# Side-chain replacements in a minibinder against a TCTP domain-containing protein

The target is a protein containing a TCTP (translationally controlled tumor protein) domain. The binding site is a helical surface where lysines and a glutamate surround a patch of nonpolar side chains.

Target sequence: MLVYQDILSGDELLSDSFSGTEIENGMLLEVQGKWVVQGAITVDIGANPSAVGADEGEGVDDQAIKVVDIIDTFRLQEQPAFDKKQFVIFMKRYIKNLTTKLDAEEQNLFKKHIESATKFLLSKLSDLQFFVGESMHDDGGLVFAYYKEGATDPTFLYFAYGLKEIKC

Starting design, a helical minibinder of 78 residues: SLDLSGLSREEKKELVREAAFMAWLDPESEPEFYEVAAAAGLSSRLASRLLDRYIAAWDLGEPLEKTPLLIDEAFAAQ

Backbone model:
């Protein structure tokens, strides 16, 4: 199992249990989220009996809680929406810090394509939800979510160069 | 000394745009912008005006189409 950590914060933001597609010349990773009943995605401990127990727990309280799988799994912390000025301030700080962590080849590709990725995010800024990792570290990357037209489940966006793979 | 003589006009614009964006993000990258701009054939006066206008467009939240137009204008004026 591969876990993807934020290079700057060390928070776990994603894993290979969630399929992603690179977009914006590899600058962003697009991952499909799904609304689930809380606990359904953490049931691989002790085989299938845990799934039955999760159903039991949710039905008893009459307040079955639906959560987005990625948000619940990685305990992503929702932030207030960023306006354009706040987003630009974040991007300047984040890109500067992130660039110092990249090797020379990564820096060349990052510098080549990151403006386009920034414009892409700005073009949908009013439609984005914003998240940080569990620690809420000031230097960490943002994770974004939005709904494609007609979708009932959110799509997530990650800075691909801001993630590192950890084998667990 | 940077040599861009083998690149097309559009390739030179791309490099100048990349360098301008990095200079907007980090002022310590401004010398690299001027090196790239000069190698692309922009006079120091055109490069300085381009960078100032480019940075201002981003800082003021101008329409996203503004920055490509600024690059085009600078190359048209060289």
């Amino acid at each position: 199992m591969l876990v993807y950590q934020d290079i700057l914060s060390g928070d776990e933001l994603l894993s290979d249990s969630f399929s992603g597609t690179e977009i914006e010349n590899g600058m962003l990773l697009e991952v499909q989220g799904k609304w689930v009943v809380q606990g359904a995605i953490t049931v691989d401990i002790g085989a299938n009996p845990s799934a039955v127990g999760a159903d039991e727990g949710e039905g008893v309280d009459d307040q079955a809680i639906k959560v987005v799988d990625i948000i619940d799994t990685f305990r992503l912390q929702e932030q207030p929406a960023f306006d354009k000025k706040q987003f630009v301030i974040f991007m300047k700080r984040y890109i500067k810090n992130l660039t110092t962590k990249l090797d020379a080849e990564e820096q060349n590709l990052f510098k080549k394509h990151i403006e386009s990725a920034t414009k892409f995010l700005l073009s949908k800024l009013s439609d984005l939800q914003f998240f940080v990792g569990e620690s809420m570290h000031d230097d960490g990357g943002l994770v974004f979510a939005y709904y494609k037209e007609g979708a009932t489940d959110p799509t997530f966006l990650y800075f691909a160069y801001g993630l590192k793979e950890i084998k667990c | 000394s940077l040599d861009l003589s083998g690149l097309s006009r559009e390739e030179k614009k791309e490099l100048v745009r990349e360098a301008a964006f990095m200079a907007w993000l980090d002022p310590e990258s401004e010398p690299e912008f001027y090196e790239v701009a000069a190698a692309a054939g922009l006079s120091s006066r055109l490069a300085s005006r381009l960078l100032d206008r480019y940075i201002a467009a981003w800082d003021l939240g101008e329409p996203l189409e503004k920055t490509p137009l600024l690059i085009d204008e600078a190359f048209a004026a060289q």

All structures and binding effects described here are computed, not measured in a laboratory. Each trial modifies the best design so far and is compared with it.

## Trial 1: E18Q

Binder E18, in helix 1, rests against target K112. Replacing it with glutamine gives a large predicted gain, and E18Q is carried forward.

Q18 lies against both K111 and K112 of the target. A negative charge might seem ideal beside lysines, but the glutamate forms no salt bridge in the model. A neutral amide may be easier to bury against their hydrocarbon stems.

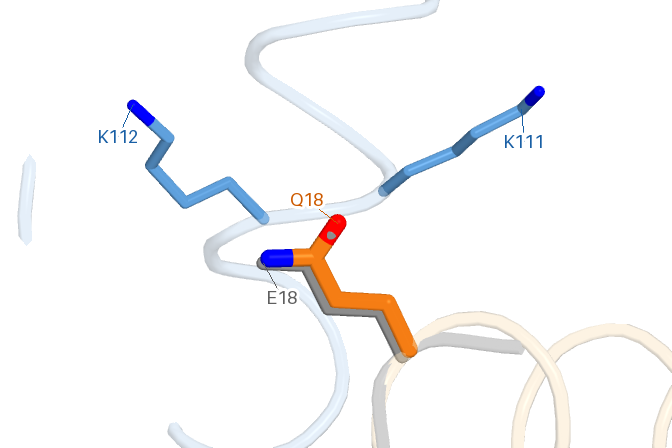
E18Q beside target K111 and K112, with the old side chain in gray, the new one in orange and target residues in blue. The close-ups each come from a single predicted structure, whose polar contacts are dashed; the description keeps to bonds found in a majority of the models.

## Trial 2: W24E

Glutamate replaces W24 in binder helix 1, whose ring covers target V88 and K92. Predicted affinity decreases, so tryptophan stays.

E24 forms a salt bridge with K92 but leaves V88. The charge pair apparently cannot make up for the broad nonpolar contact.

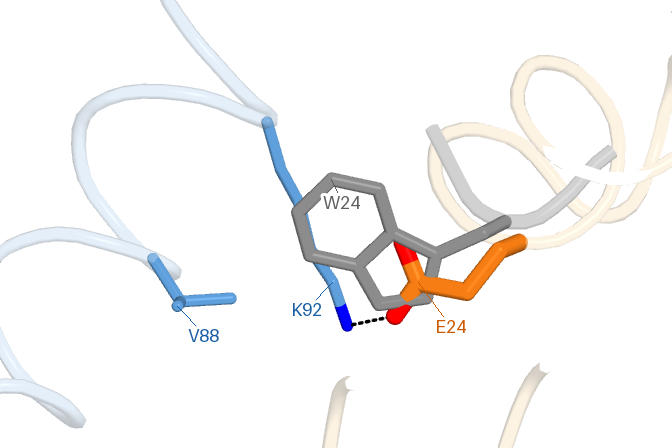
W24E with target V88 and K92.

## Trial 3: F21S

Binder F21, also in helix 1, nestles among target I114, E115 and T118. Serine here is strongly disfavored by the calculation.

S21 reaches only E115. Neighboring binder residues pick up contacts with I114 and T118, but probably cannot fill the space the ring leaves.

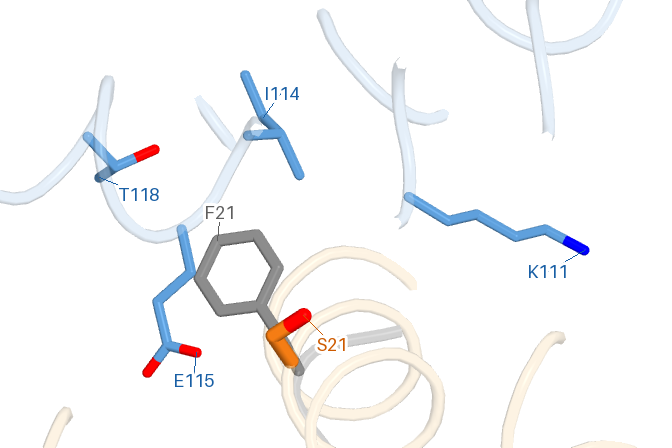
F21S with target K111, I114, E115 and T118.

## Trial 4: T67Y

In binder helix 4, T67 hydrogen-bonds to target E115 and K119. Changing it to tyrosine brings a large predicted loss.

Y67 leans on K119 and makes neither hydrogen bond. Both residues carry a hydroxyl, but tyrosine likely holds it too far from the backbone to serve the same partners.

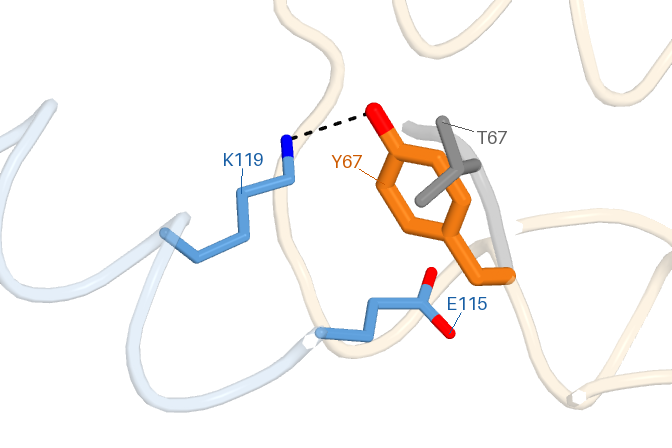
T67Y with target E115 and K119.

## Trial 5: D59E

D59 in binder helix 3 forms a salt bridge with target K92. Lengthening it to glutamate leaves predicted affinity about the same, and D59 is retained.

E59 makes the same bridge, suggesting that the flexible lysine accommodates either length.

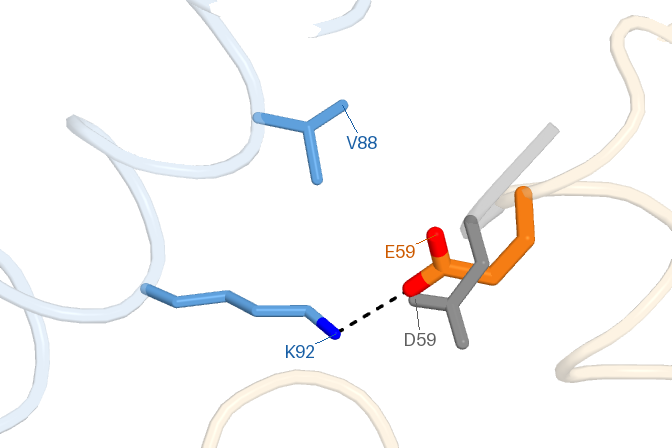
D59E with target V88 and K92.

## Trial 6: L25V and L60N

Valine replaces binder L25, which touches target K92 and I95 from helix 1, and asparagine replaces L60, a helix 3 residue with no stable target contact. Predicted affinity increases greatly, and both replacements are kept.

V25 sits against I95 and K96, while N60 only grazes target K85. Binder F21 also trades target T118 for I95. The smaller valine may let the helix settle differently, and asparagine may suit a largely exposed position, but their contributions cannot be separated.

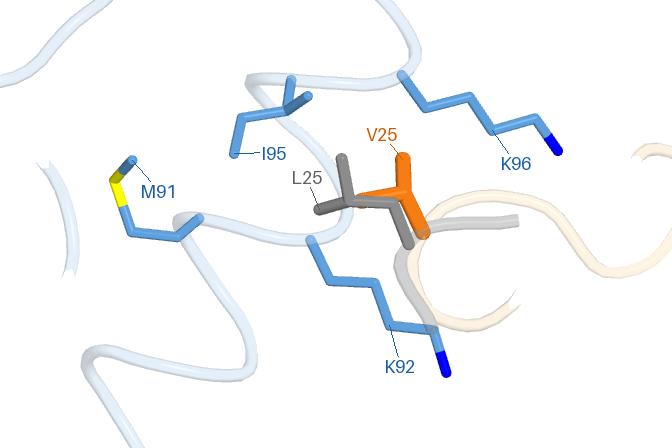
L25V with target M91, K92, I95 and K96.

## Trial 7: L64D

Binder L64, in helix 4, lies across target K119, L122 and S123. Aspartate is predicted to be tolerated, with no real change, so leucine stays.

D64 just brushes K119, while binder Q18 regains a contact with target K111 lost in the previous trial. The contacts do not explain why giving up the leucine's packing costs so little.

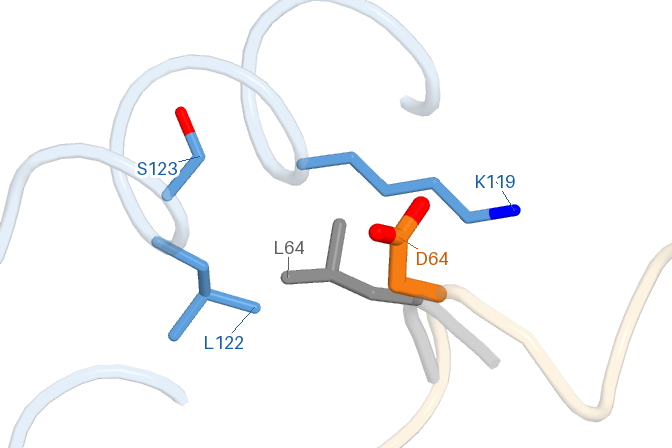
L64D with target K119, L122 and S123.

## Trial 8: R17S

R17 in binder helix 1 forms a salt bridge with target E115 and hydrogen-bonds to the backbone of target K112. Serine in its place is favored by the calculation and is carried forward.

S17 hydrogen-bonds to E115, and binder Q18 takes over the K112 backbone bond. Binder E65 gains a salt bridge to target K84, while binder D26 loses one to target K96. Removing a bulky positive residue may ease the approach to this lysine-rich surface.

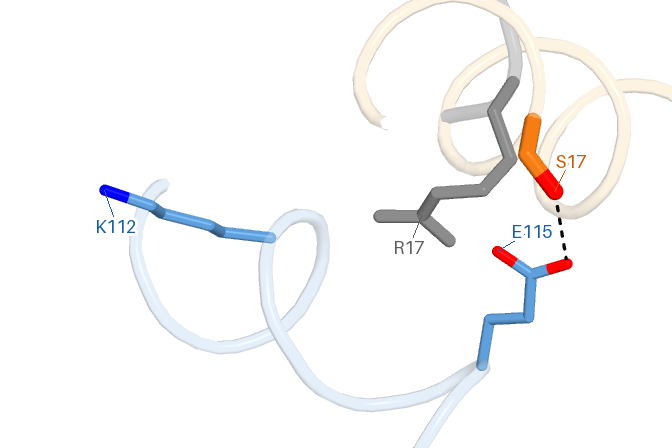
R17S with target K112 and E115.

## Trial 9: F21P

Binder F21, now touching target I95, I114, E115 and T118, becomes proline. The result is a large predicted loss.

P21 retains only E115, and the hydrogen bonds from binder S17 and Q18 disappear. Like serine, proline cannot supply the ring's bulk, and it may also distort helix 1.

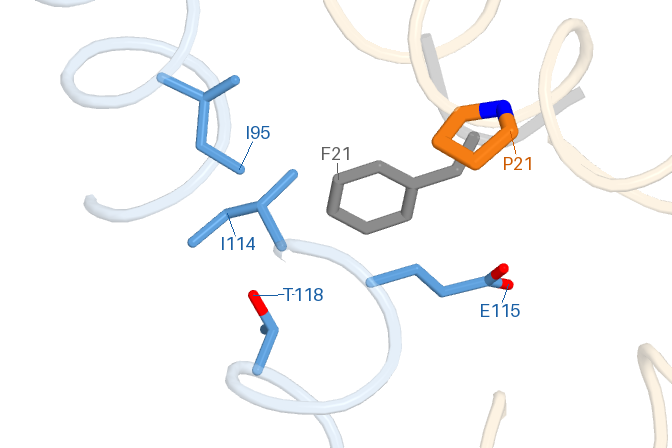
F21P with target I95, I114, E115 and T118.

## Trial 10: N60S and G61D

Binder N60, near target K85, becomes serine, and the adjoining loop residue G61, which skims target K84, K85 and V88, becomes aspartate. The pair is predicted to be highly damaging.

S60 makes a backbone hydrogen bond with K84, which D61 scarcely reaches. Binder W58 loses target V88, and binder P63 and L64 lose target L122. Glycine may permit a turn that positions these residues, although neither replacement is tested alone.

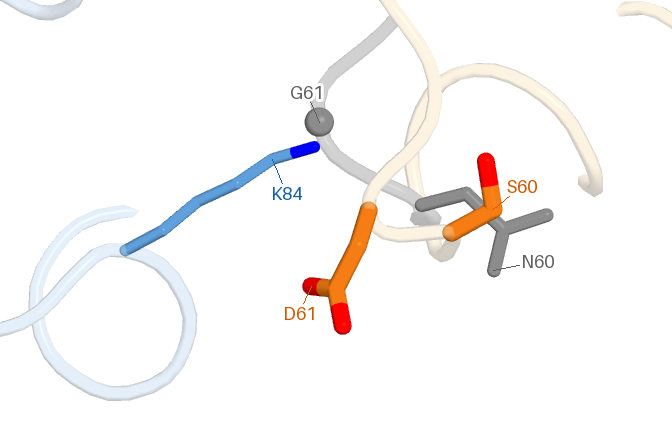
N60S and G61D near target K84, with the old binder laid onto the new pose.

## Trial 11: Y54M

Methionine replaces Y54 in binder helix 3, a hydrogen-bond partner of target E115. Predicted affinity hardly moves, and tyrosine is retained.

M54 has no lasting target contact, but binder Q18 and W58 both gain contacts with E115, which may compensate.

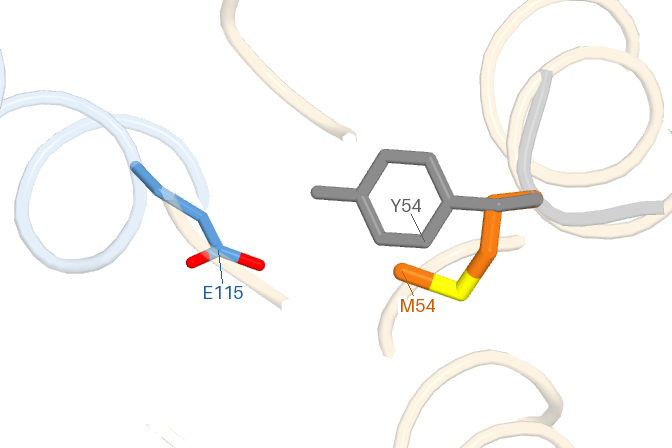
Y54M with target E115.

## Trial 12: D26I and E32D

Binder D26, a loop residue against target K96, becomes isoleucine, while E32 in helix 2, marginally touching target K111, becomes aspartate. The calculation shows no clear preference, so neither is adopted.

I26 contacts K96 and target T99, and D32 has no steady partner. These positions may be too peripheral for the differences to matter.

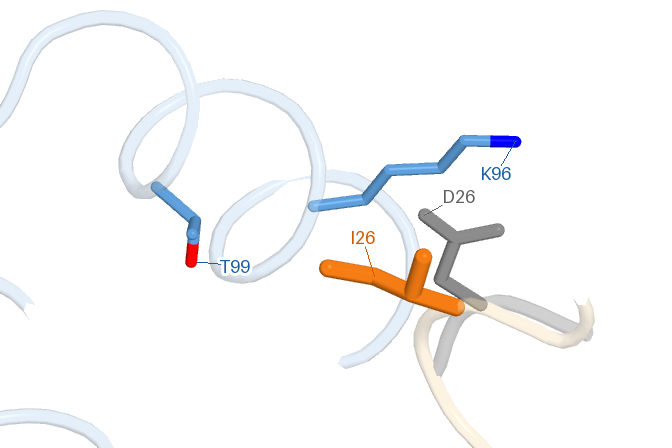
D26I with target K96 and T99.

## Trial 13: S17N and W58D

Asparagine replaces binder S17, which hydrogen-bonds to target E115, and aspartate replaces W58 in helix 3, which spans target V88, T118 and K119. Predicted affinity decreases sharply.

N17 preserves the hydrogen bond, whereas D58 exchanges the ring's contacts for a salt bridge with target K92. Losing tryptophan is the likelier cause, echoing W24E, but a contribution from S17N cannot be excluded.

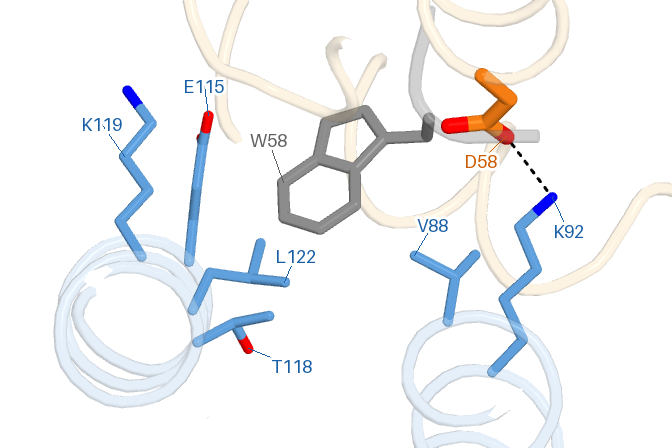
W58D with target V88, K92, E115, T118, K119 and L122.

## Trial 14: M22V and E32Q

Binder M22 in helix 1 rests on target K111, which binder E32 only brushes. Changing them to valine and glutamine, respectively, is predicted to be about neutral, and neither is kept.

V22 still reaches K111, while Q32 makes no persistent contact. A shorter nonpolar side chain seems sufficient at position 22.

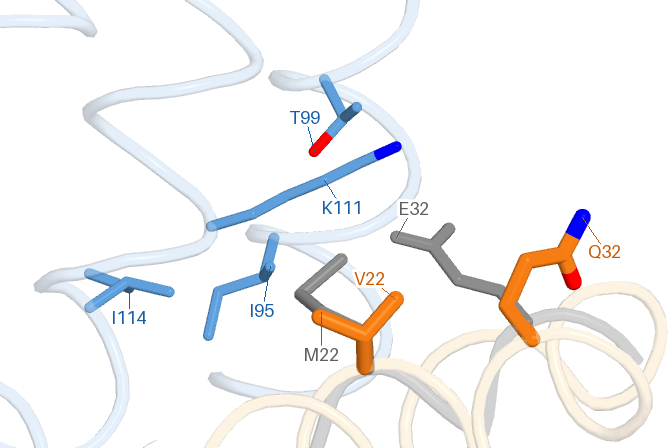
M22V and E32Q with target I95, T99, K111 and I114.

## Trial 15: S17R and F21Y

Binder S17, bonded to target E115, returns to arginine, and F21, set among target I95, I114, E115 and T118, becomes tyrosine. The calculation strongly disfavors the combination.

R17 touches E115 without recovering its salt bridge. Y21 hydrogen-bonds to T118 but loses I95. Arginine already ranks below serine in trial 8, and a hydroxyl may be costly in the nonpolar patch, so both could contribute.

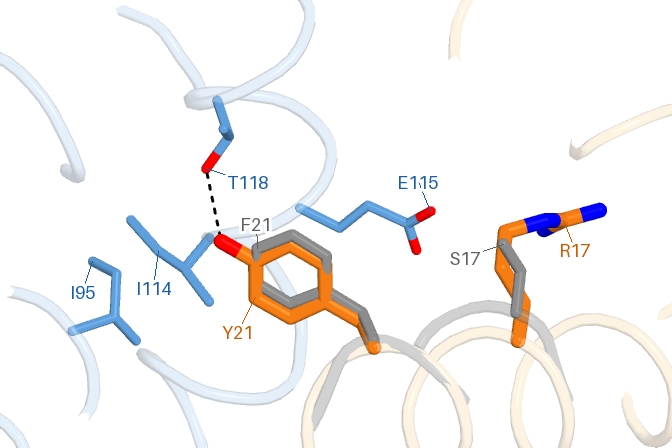
S17R and F21Y with target I95, I114, E115 and T118.

## The final design

The best design overall comes from trial 8 and carries R17S, E18Q, L25V and L60N, for a large predicted gain over the start.

Final sequence: SLDLSGLSREEKKELVSQAAFMAWVDPESEPEFYEVAAAAGLSSRLASRLLDRYIAAWDNGEPLEKTPLLIDEAFAAQ

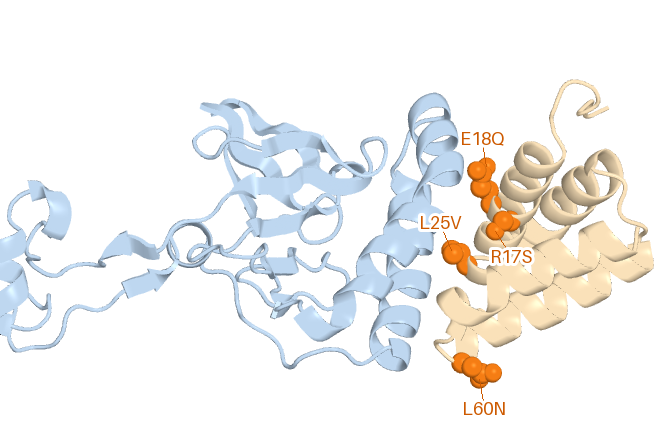
The final complex, with the target in pale blue, the binder in pale orange and side chains that differ from the start as orange spheres.

## What this target wants from a binder

The predictions favor an aromatic center: binder F21 against target I95, I114 and T118, W24 against V88 and K92, and W58 across V88, T118 and K119. Every variant that replaces one of them shows a predicted loss, even when it adds a salt bridge.

Around that center, they favor neutral polar side chains at binder positions 17 and 18, facing target E115 and K112, along with V25 paired with N60, and the short hydroxyl-bearing T67 beside target K119. Either acidic residue serves at binder position 59, and positions 22, 26, 32, 54 and 64 tolerate the replacements tried.

The calculations argue against arginine at 17, tyrosine at 67, and exchanging N60 and G61 together for serine and aspartate. Despite the target's many lysines, they give no support for trading aromatic packing for negative charge.